# Mutations in a nanobody designed against a phage protein

The target was a protein, or possibly one domain of a protein, from an unclassified Caudoviricetes phage. Its site was almost entirely helical, with aromatic and aliphatic side chains set among several arginines.

Target sequence: MSARSKRIAQANREWAASLDELDRELFVAYNAPRLAQLHRAARRGDGDALHQARRLQSRLDACRKVSKQGLRNKY

Starting nanobody sequence: QVQLQESGGGLVQAGGSLRLSCAASGRGLILEKAGWYRQAPGKERELVATISFDGDTDYADSVRGRFTIARDNAKNTVYLQMNSLNPEDTAVYYCNADVTLFFSPGIYDYWGQGTQVTVSS

Folding the sequences together gives this model.
């Protein structure tokens, strides 16, 4: 993973951690279904959709990781 | 709705320092690339500094080494630390950002209302 990719992933984790759990849940619920649409467009050769899908996937992953850590820490 | 609110401007003597802040208000947003622009009376608005989501910075030659742009993604806030100010830095400073919204596809461009910086000799 490139140095820039590592910085982007870290920035997404910091952003996700700043949200309360409801906002993370809402982000995931609204945006997770959009990945399928973006992937379909990317398979048709839409390079912007591919970049958007990768960005969205990283943000969804960050939200899920922070939520999983919060549940673990609660117990 | 997203609003960008600048603060920290004012009057300062040459050689002094100021720190500008730009806070994005609103729920469900991500600041992407952000930056500061300035416009002196009778002049065109010019780029001062930019910062990417992951922290890459760029500066106008006239401010390089004196100004530092920074961001706090947890607060959706961008800062401009201005050191060694001189009268030519006198201008209205504007915050600009690309914003992603949780519930809308795409990236939207927003501007603040501006904050006055006046550097006296």
């Amino acid at each position: 993973m490139s140095a820039r990719s590592k910085r982007i992933a870290q920035a997404n984790r910091e952003w996700a951690a700043s949200l309360d759990e409801l906002d993370r849940e809402l982000f995931v619920a609204y945006n997770a279904p959009r990945l399928a649409q973006l992937h379909r467009a990317a398979r048709r050769g839409d390079g912007d959709a591919l970049h958007q899908a990768r960005r969205l996937q990283s943000r969804l992953d960050a939200c899920r990781k922070v939520s999983k850590q919060g549940l673990r820490n609660k117990y | 709705q997203v609003q960008l609110q600048e603060s920290g401007g004012g009057l300062v003597q040459a050689g002094g320092s100021l720190r500008l802040s730009c806070a994005a208000s609103g729920r469900g947003l991500i600041l992407e690339k952000a930056g500061w622009y300035r416009q002196a009376p009778g002049k065109e608005r010019e780029l001062v500094a930019t910062i990417s989501f992951d922290g890459d910075t760029d500066y106008a030659d006239s401010v390089r080494g004196r100004f530092t742009i920074a961001r706090d993604n947890a607060k959706n806030t961008v800062y401009l630390q201005m050191n060694s100010l001189n009268p030519e830095d006198t201008a209205v400073y504007y915050c600009n950002a690309d914003v992603t919204l949780f519930f809308s596809p795409g990236i939207y461009d927003y501007w603040g209302q501006g904050t006055q910086v006046t550097v006296s000799s």

No binding was measured, and every structure and outcome described here was computed. Nanobody positions are numbered sequentially along the chain.

Initially, in the binder's CDR1 loop, R27 paired with target D23, I30 touched target W15 and R59, and E32 paired with target R55 and R59. In CDR2, F53 lay against target A11 and N12, while D54 and D56 engaged the target's R4 and R7 patch. In CDR3, F102 contacted target W15, L19, F27 and N31, and F103 contacted target L26 and Y30.

## Trial 1: F to H at position 102, P to D at position 105

These CDR3 mutations reduced predicted binding relative to the start. Binder H102 still touched target W15, L19 and F27 but lost the backbone hydrogen bond to N31, while binder D105 gained a salt bridge to target R34. A more polar ring may have suited this hydrophobic patch poorly.

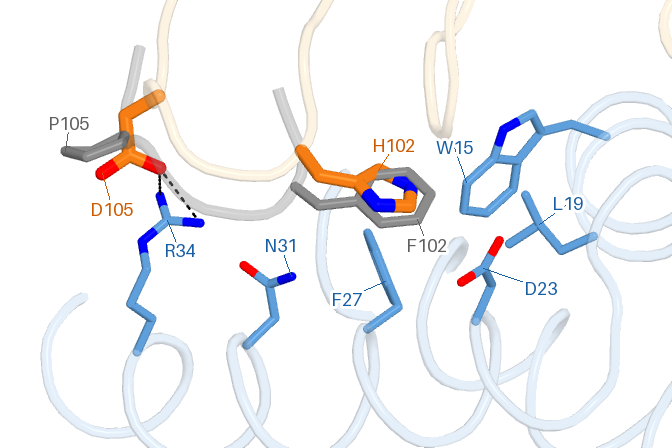
F to H at position 102 and P to D at position 105 near target W15, F27 and R34, with old side chains gray, new ones orange and target residues blue. In every panel, a dashed line is a polar contact in that particular model; a bond that most other predictions lack is treated as absent in the text.

## Trial 2: D to Y at position 56, T to Q at position 100

Predicted affinity was again lower than for the start. Binder Y56 gave up the salt bridge to target R7, and Q100 in CDR3 lost threonine's marginal contact with target R59. Neither found a lasting partner, and the missing charge pair was the likelier cost.

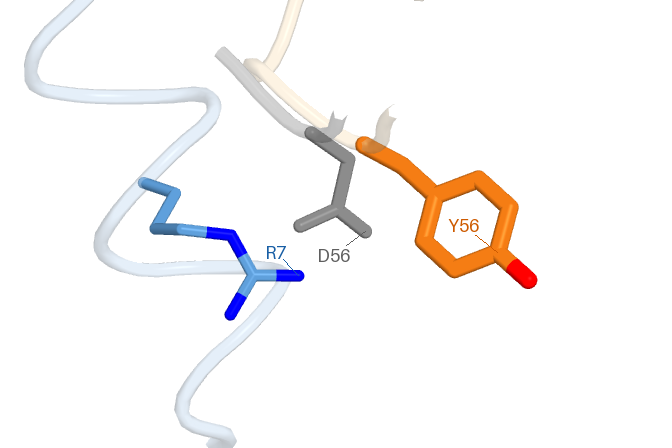
D to Y at position 56, with target R7.

## Trial 3: D to E at position 54, I to E at position 107

The calculation favored this pair, which became the running best. Binder E54 kept the salt bridge to target R4 and the packing on R7 and I8, although it no longer paired with R7. In CDR3, E107 turned a glancing contact with target R55 into a salt bridge, a plausible source of the gain.

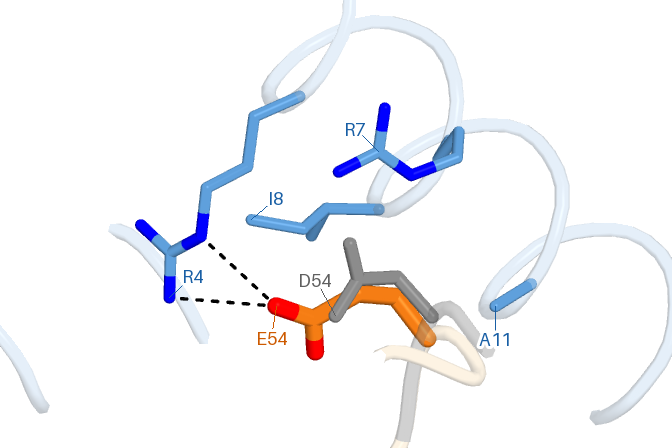
D to E at position 54, with target R4, R7 and I8.

## Trial 4: I to E at position 30, D to Y at position 56

This variant was expected to be a weaker binder than the running best. Binder E30 paired with target R55 and R59 but left W15, and Y56 lost the salt bridges to target R4 and R7. The nanobody shifted, and its E32 parted from target R59, so new charge pairs came at the expense of existing ones.

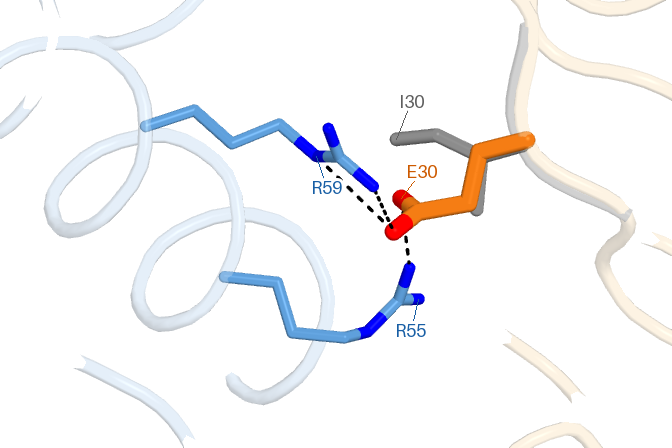
I to E at position 30, with target R55 and R59 and the old binder overlaid on the new pose.

## Trial 5: F to K at position 53, F to Y at position 102

Predicted binding was greatly reduced, and the complex could not be modelled reliably. Both original phenylalanines had rested on target W15. Lysine may have been repelled by target R59, or the tyrosine hydroxyl poorly accommodated, but the two effects could not be separated.

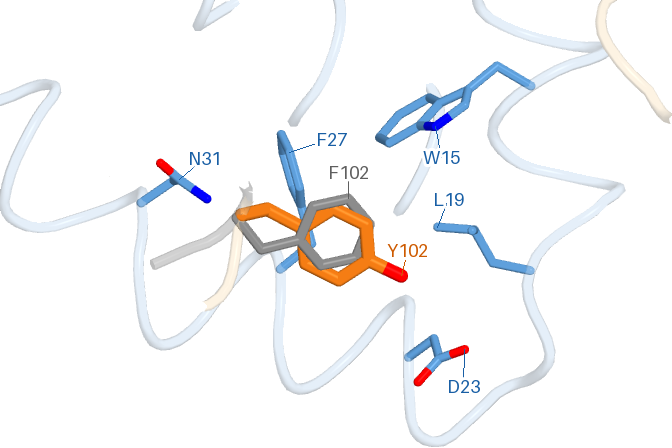
F to Y at position 102, with target W15, L19 and F27.

## Trial 6: E to W at position 32, F to M at position 102

The calculation strongly disfavored these mutations, again giving no dependable placement. Tryptophan removed the binder charge that had paired with target R55 and R59, and methionine removed the ring lying against target W15 and F27. Either loss could have been responsible.

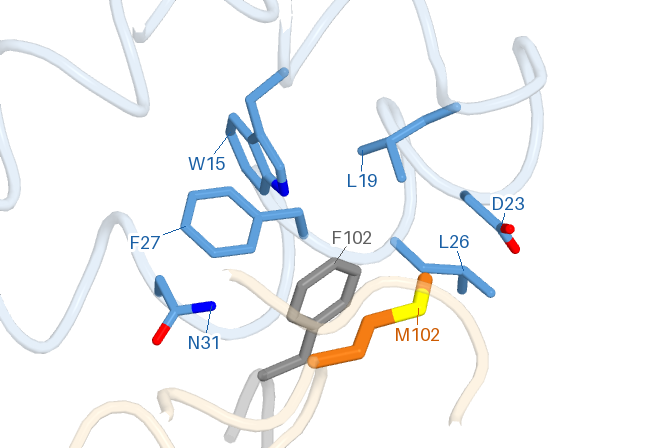
F to M at position 102, with target W15, L19 and F27.

## Trial 7: F to N at position 53, F to I at position 103

Predicted affinity was much lower. Binder N53 touched only target R55, abandoning A11, N12, W15 and R59, and its neighbor E54 lost target R4 and R7. Since binder I103 still reached target L26 and Y30, the contacts suggested that CDR2 had suffered from losing its large nonpolar side chain.

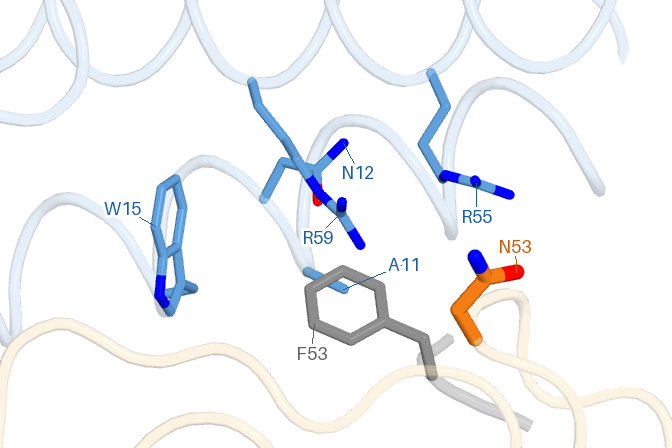
F to N at position 53, with target A11, N12, W15, R55 and R59.

## Trial 8: G to F at position 28, L to F at position 29

These CDR1 mutations improved predicted binding and were carried forward in the running best. Neither position had previously held a stable contact. Binder F28 now lay against target D23 and L26, F29 made a backbone hydrogen bond to target W15, and I30 reached target F27. The added packing apparently outweighed two lost salt bridges, binder R27 to target D20 and binder E107 to target R55.

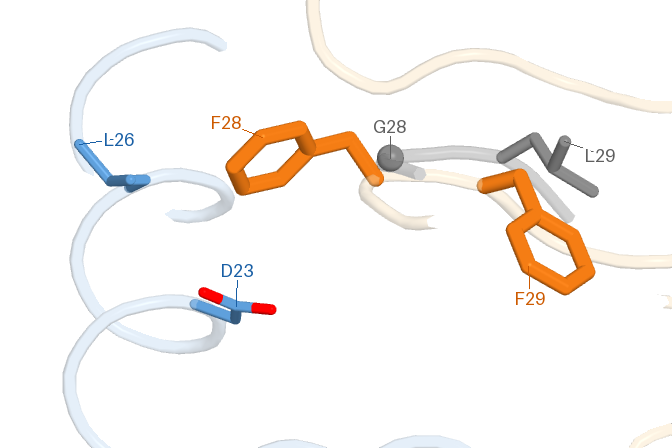
G to F at position 28 and L to F at position 29, with target D23 and L26.

## Trial 9: F to N at position 102, F to M at position 103

A far weaker binder was expected from this pair. Of five target partners at binder position 102, only F27 remained. Binder M103 still touched target Y30 but lost the hydrogen bond to it and the contact with L26. Removing both rings probably left too little hydrophobic surface covered.

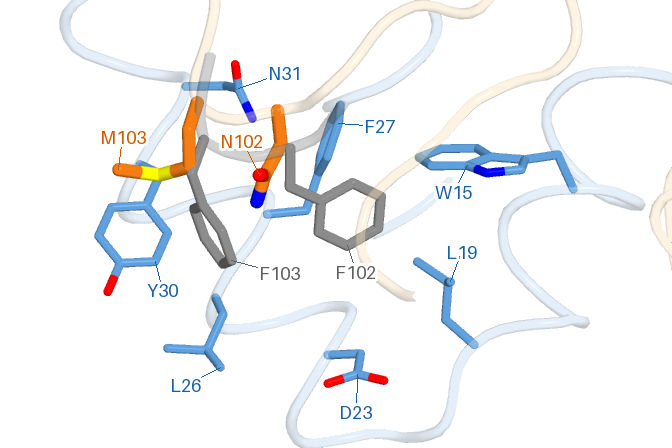
F to N at position 102 and F to M at position 103, with target W15, F27 and Y30.

## Trial 10: I to M at position 30, F to Q at position 102

Predicted affinity fell below that of the running best. Binder M30 kept target W15 and R59 but lost F27, while Q102 kept only target F27. Binder F103 also loosened its hold, suggesting that the polar amide supported the CDR3 contacts less well than the ring.

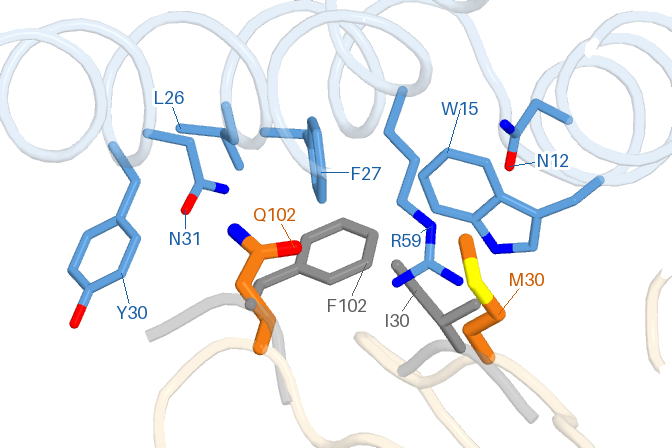
I to M at position 30 and F to Q at position 102, with target W15, F27 and R59.

## Trial 11: F to W at position 53, E to I at position 54

Predicted binding was essentially unchanged, and the running best was retained. Binder W53 touched target A11, W15 and R59 and hydrogen-bonded to N12. Binder I54 lost the salt bridge to target R4 but lay along R4, R7 and I8. Arginine's hydrocarbon stem can accept such packing, although opposing effects of the two mutations may have cancelled.

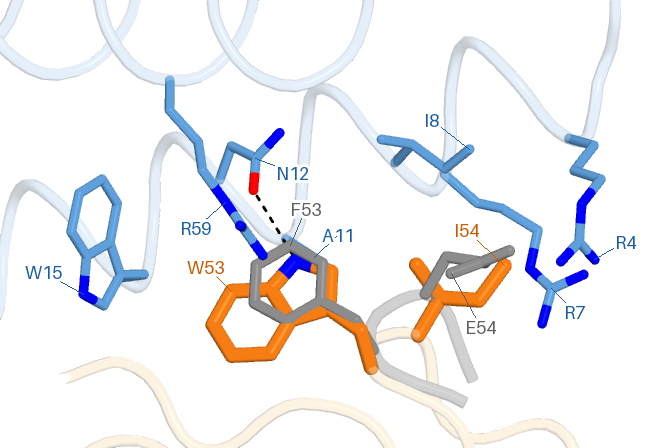
F to W at position 53 and E to I at position 54, with target R4, I8, N12 and W15.

## Trial 12: F to M at position 28, F to P at position 102

This pair was disfavored by the calculation. Binder M28 kept target D23 and exchanged L26 for L19. Binder P102 packed only against target F27, and its backbone hydrogen bond moved from target N31 to R34. Proline was probably too compact to span the patch.

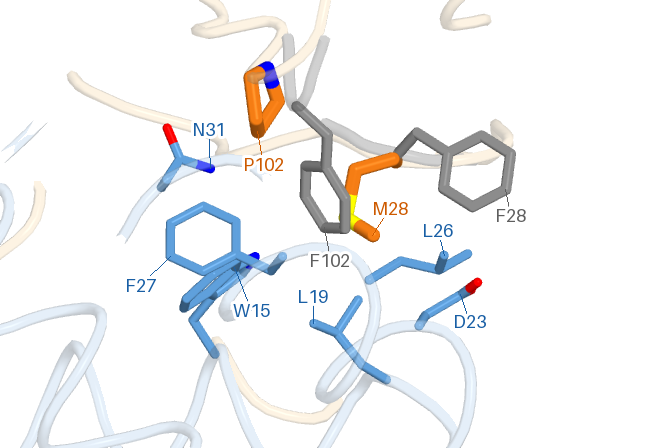
F to M at position 28 and F to P at position 102, with target L19, D23, L26 and F27.

## Trial 13: I to M at position 30, F to R at position 103

Predicted binding dropped sharply. Binder M30 preserved isoleucine's contacts, whereas R103 lost target L26 and the backbone hydrogen bond to Y30, retaining only its packing on Y30. A positive charge plausibly suited this nonpolar spot on an arginine-rich target poorly.

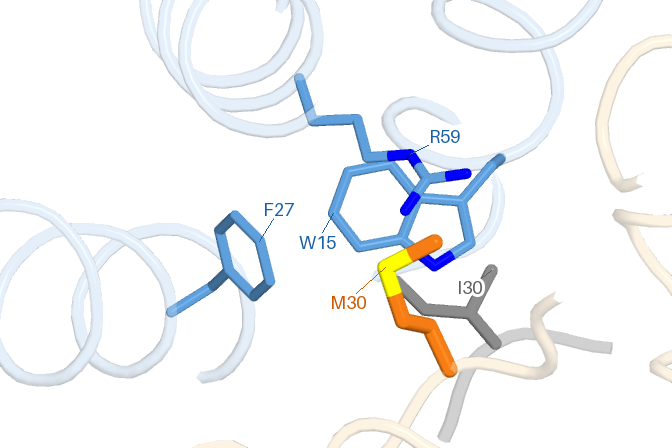
I to M at position 30, with target W15, F27 and R59.

## Trial 14: L to F at position 101, G to N at position 106

With these CDR3 mutations the design was expected to be a stronger binder, and it became the running best. Neither position held a lasting target contact before or after. Framework N73 gained contacts with target A11, E14 and W15, while binder I30, E54 and F103 each lost one. An effect on loop shape was possible, but the contacts did not explain the gain.

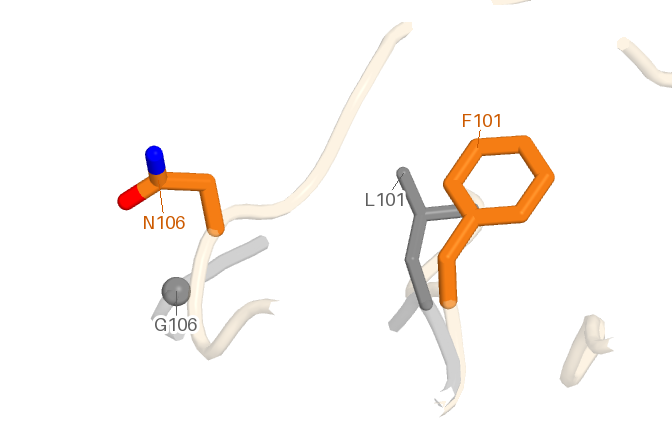
L to F at position 101 and G to N at position 106, with no target residue near enough to show.

## Trial 15: F to S at position 102, E to Q at position 107

The calculation gave a lower predicted affinity. Binder S102 kept target F27 and the backbone bond to N31 but no longer reached W15, L19 or D23. Neutral Q107 lost the salt bridge to target R55, which had been present again in the running best. Both losses may have contributed.

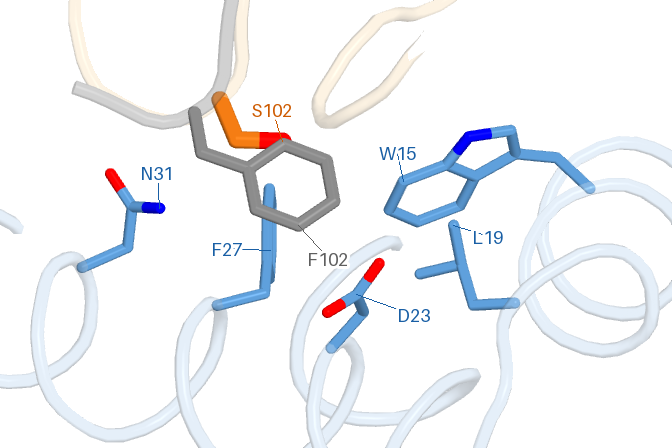
F to S at position 102, with target W15, F27 and N31.

## Trial 16: F to V at position 28, F to P at position 102

Predicted binding was much reduced. Binder V28 touched target D23 but not L26, and P102 touched only target F27. Shrinking both side chains presumably uncovered much of the hydrophobic surface.

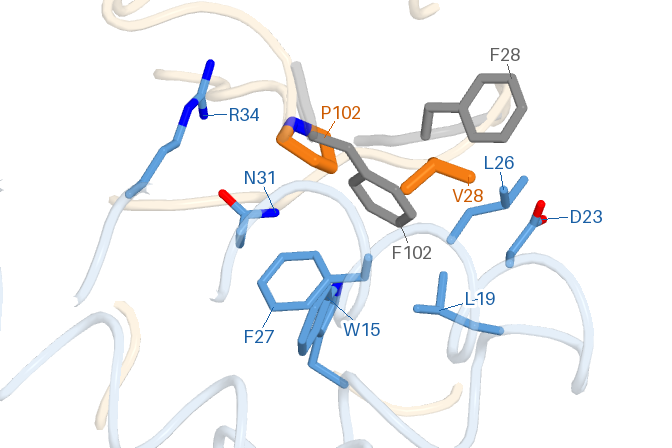
F to V at position 28 and F to P at position 102, with target W15, D23, L26 and F27.

## Trial 17: F to Y at position 28, I to M at position 30

These conservative mutations were disfavored by the calculation. Binder Y28 kept target D23 and L26, and M30 kept target W15 and R59 while adding F27. The contacts offered no explanation for the decline.

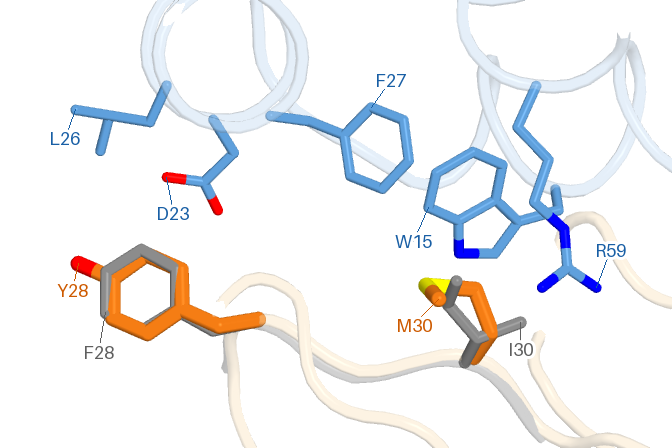
F to Y at position 28 and I to M at position 30, with target W15, D23, L26 and R59.

## Trial 18: F to L at position 53, F to Q at position 102

Predicted affinity was far lower, and no trustworthy binding arrangement emerged. As in trial 5, both of these rings flanking target W15 were replaced, suggesting that together they helped to seat the nanobody.

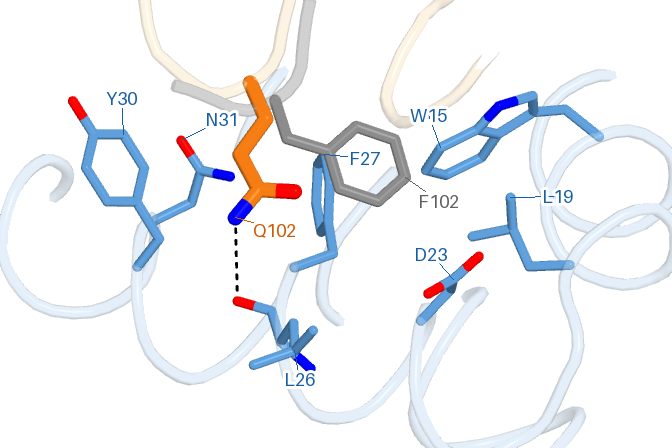
F to Q at position 102, with target W15, L19 and F27.

## The resulting design

The best design overall came from trial 14 and combined the mutations of trials 3, 8 and 14. Its interface was modelled with confidence, and its predicted affinity was far higher than that of the start.

Final sequence: QVQLQESGGGLVQAGGSLRLSCAASGRFFILEKAGWYRQAPGKERELVATISFEGDTDYADSVRGRFTIARDNAKNTVYLQMNSLNPEDTAVYYCNADVTFFFSPNEYDYWGQGTQVTVSS

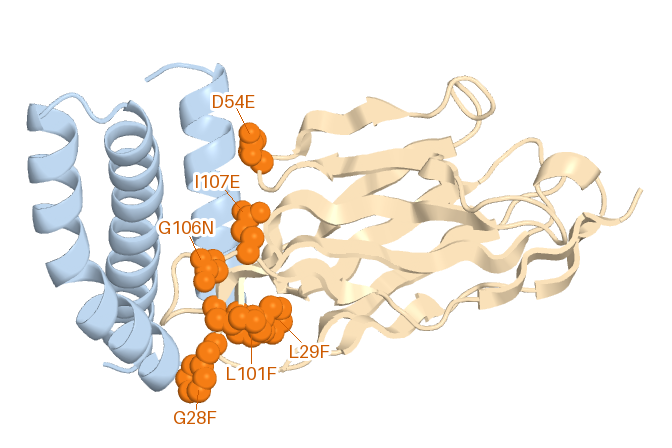
The final complex, with the target pale blue, the binder pale orange and side chains that differ from the start as orange spheres.

## What the predictions favored for this target

The predictions favored large nonpolar side chains over target W15, L19, L26, F27 and Y30. In the binder, this meant phenylalanine at positions 28, 102 and 103, isoleucine at 30, and an aromatic ring at 53, where tryptophan was tolerated alongside isoleucine at 54. Around this core, acidic residues at binder positions 32 and 107 met target R55, the former also R59, and those at 54 and 56 met the R4 and R7 patch. Binder R27 paired with target D23, and framework N73, A74 and N76 contacted the helix bearing target E14 and S18.

The calculations argued against small or polar replacements for the core rings, arginine at binder position 103, and tyrosine at 56. Every variant lacking binder F102 was disfavored, even when it gained a salt bridge. Because mutations always came in pairs, these preferences were inferred from recurring patterns rather than isolated effects.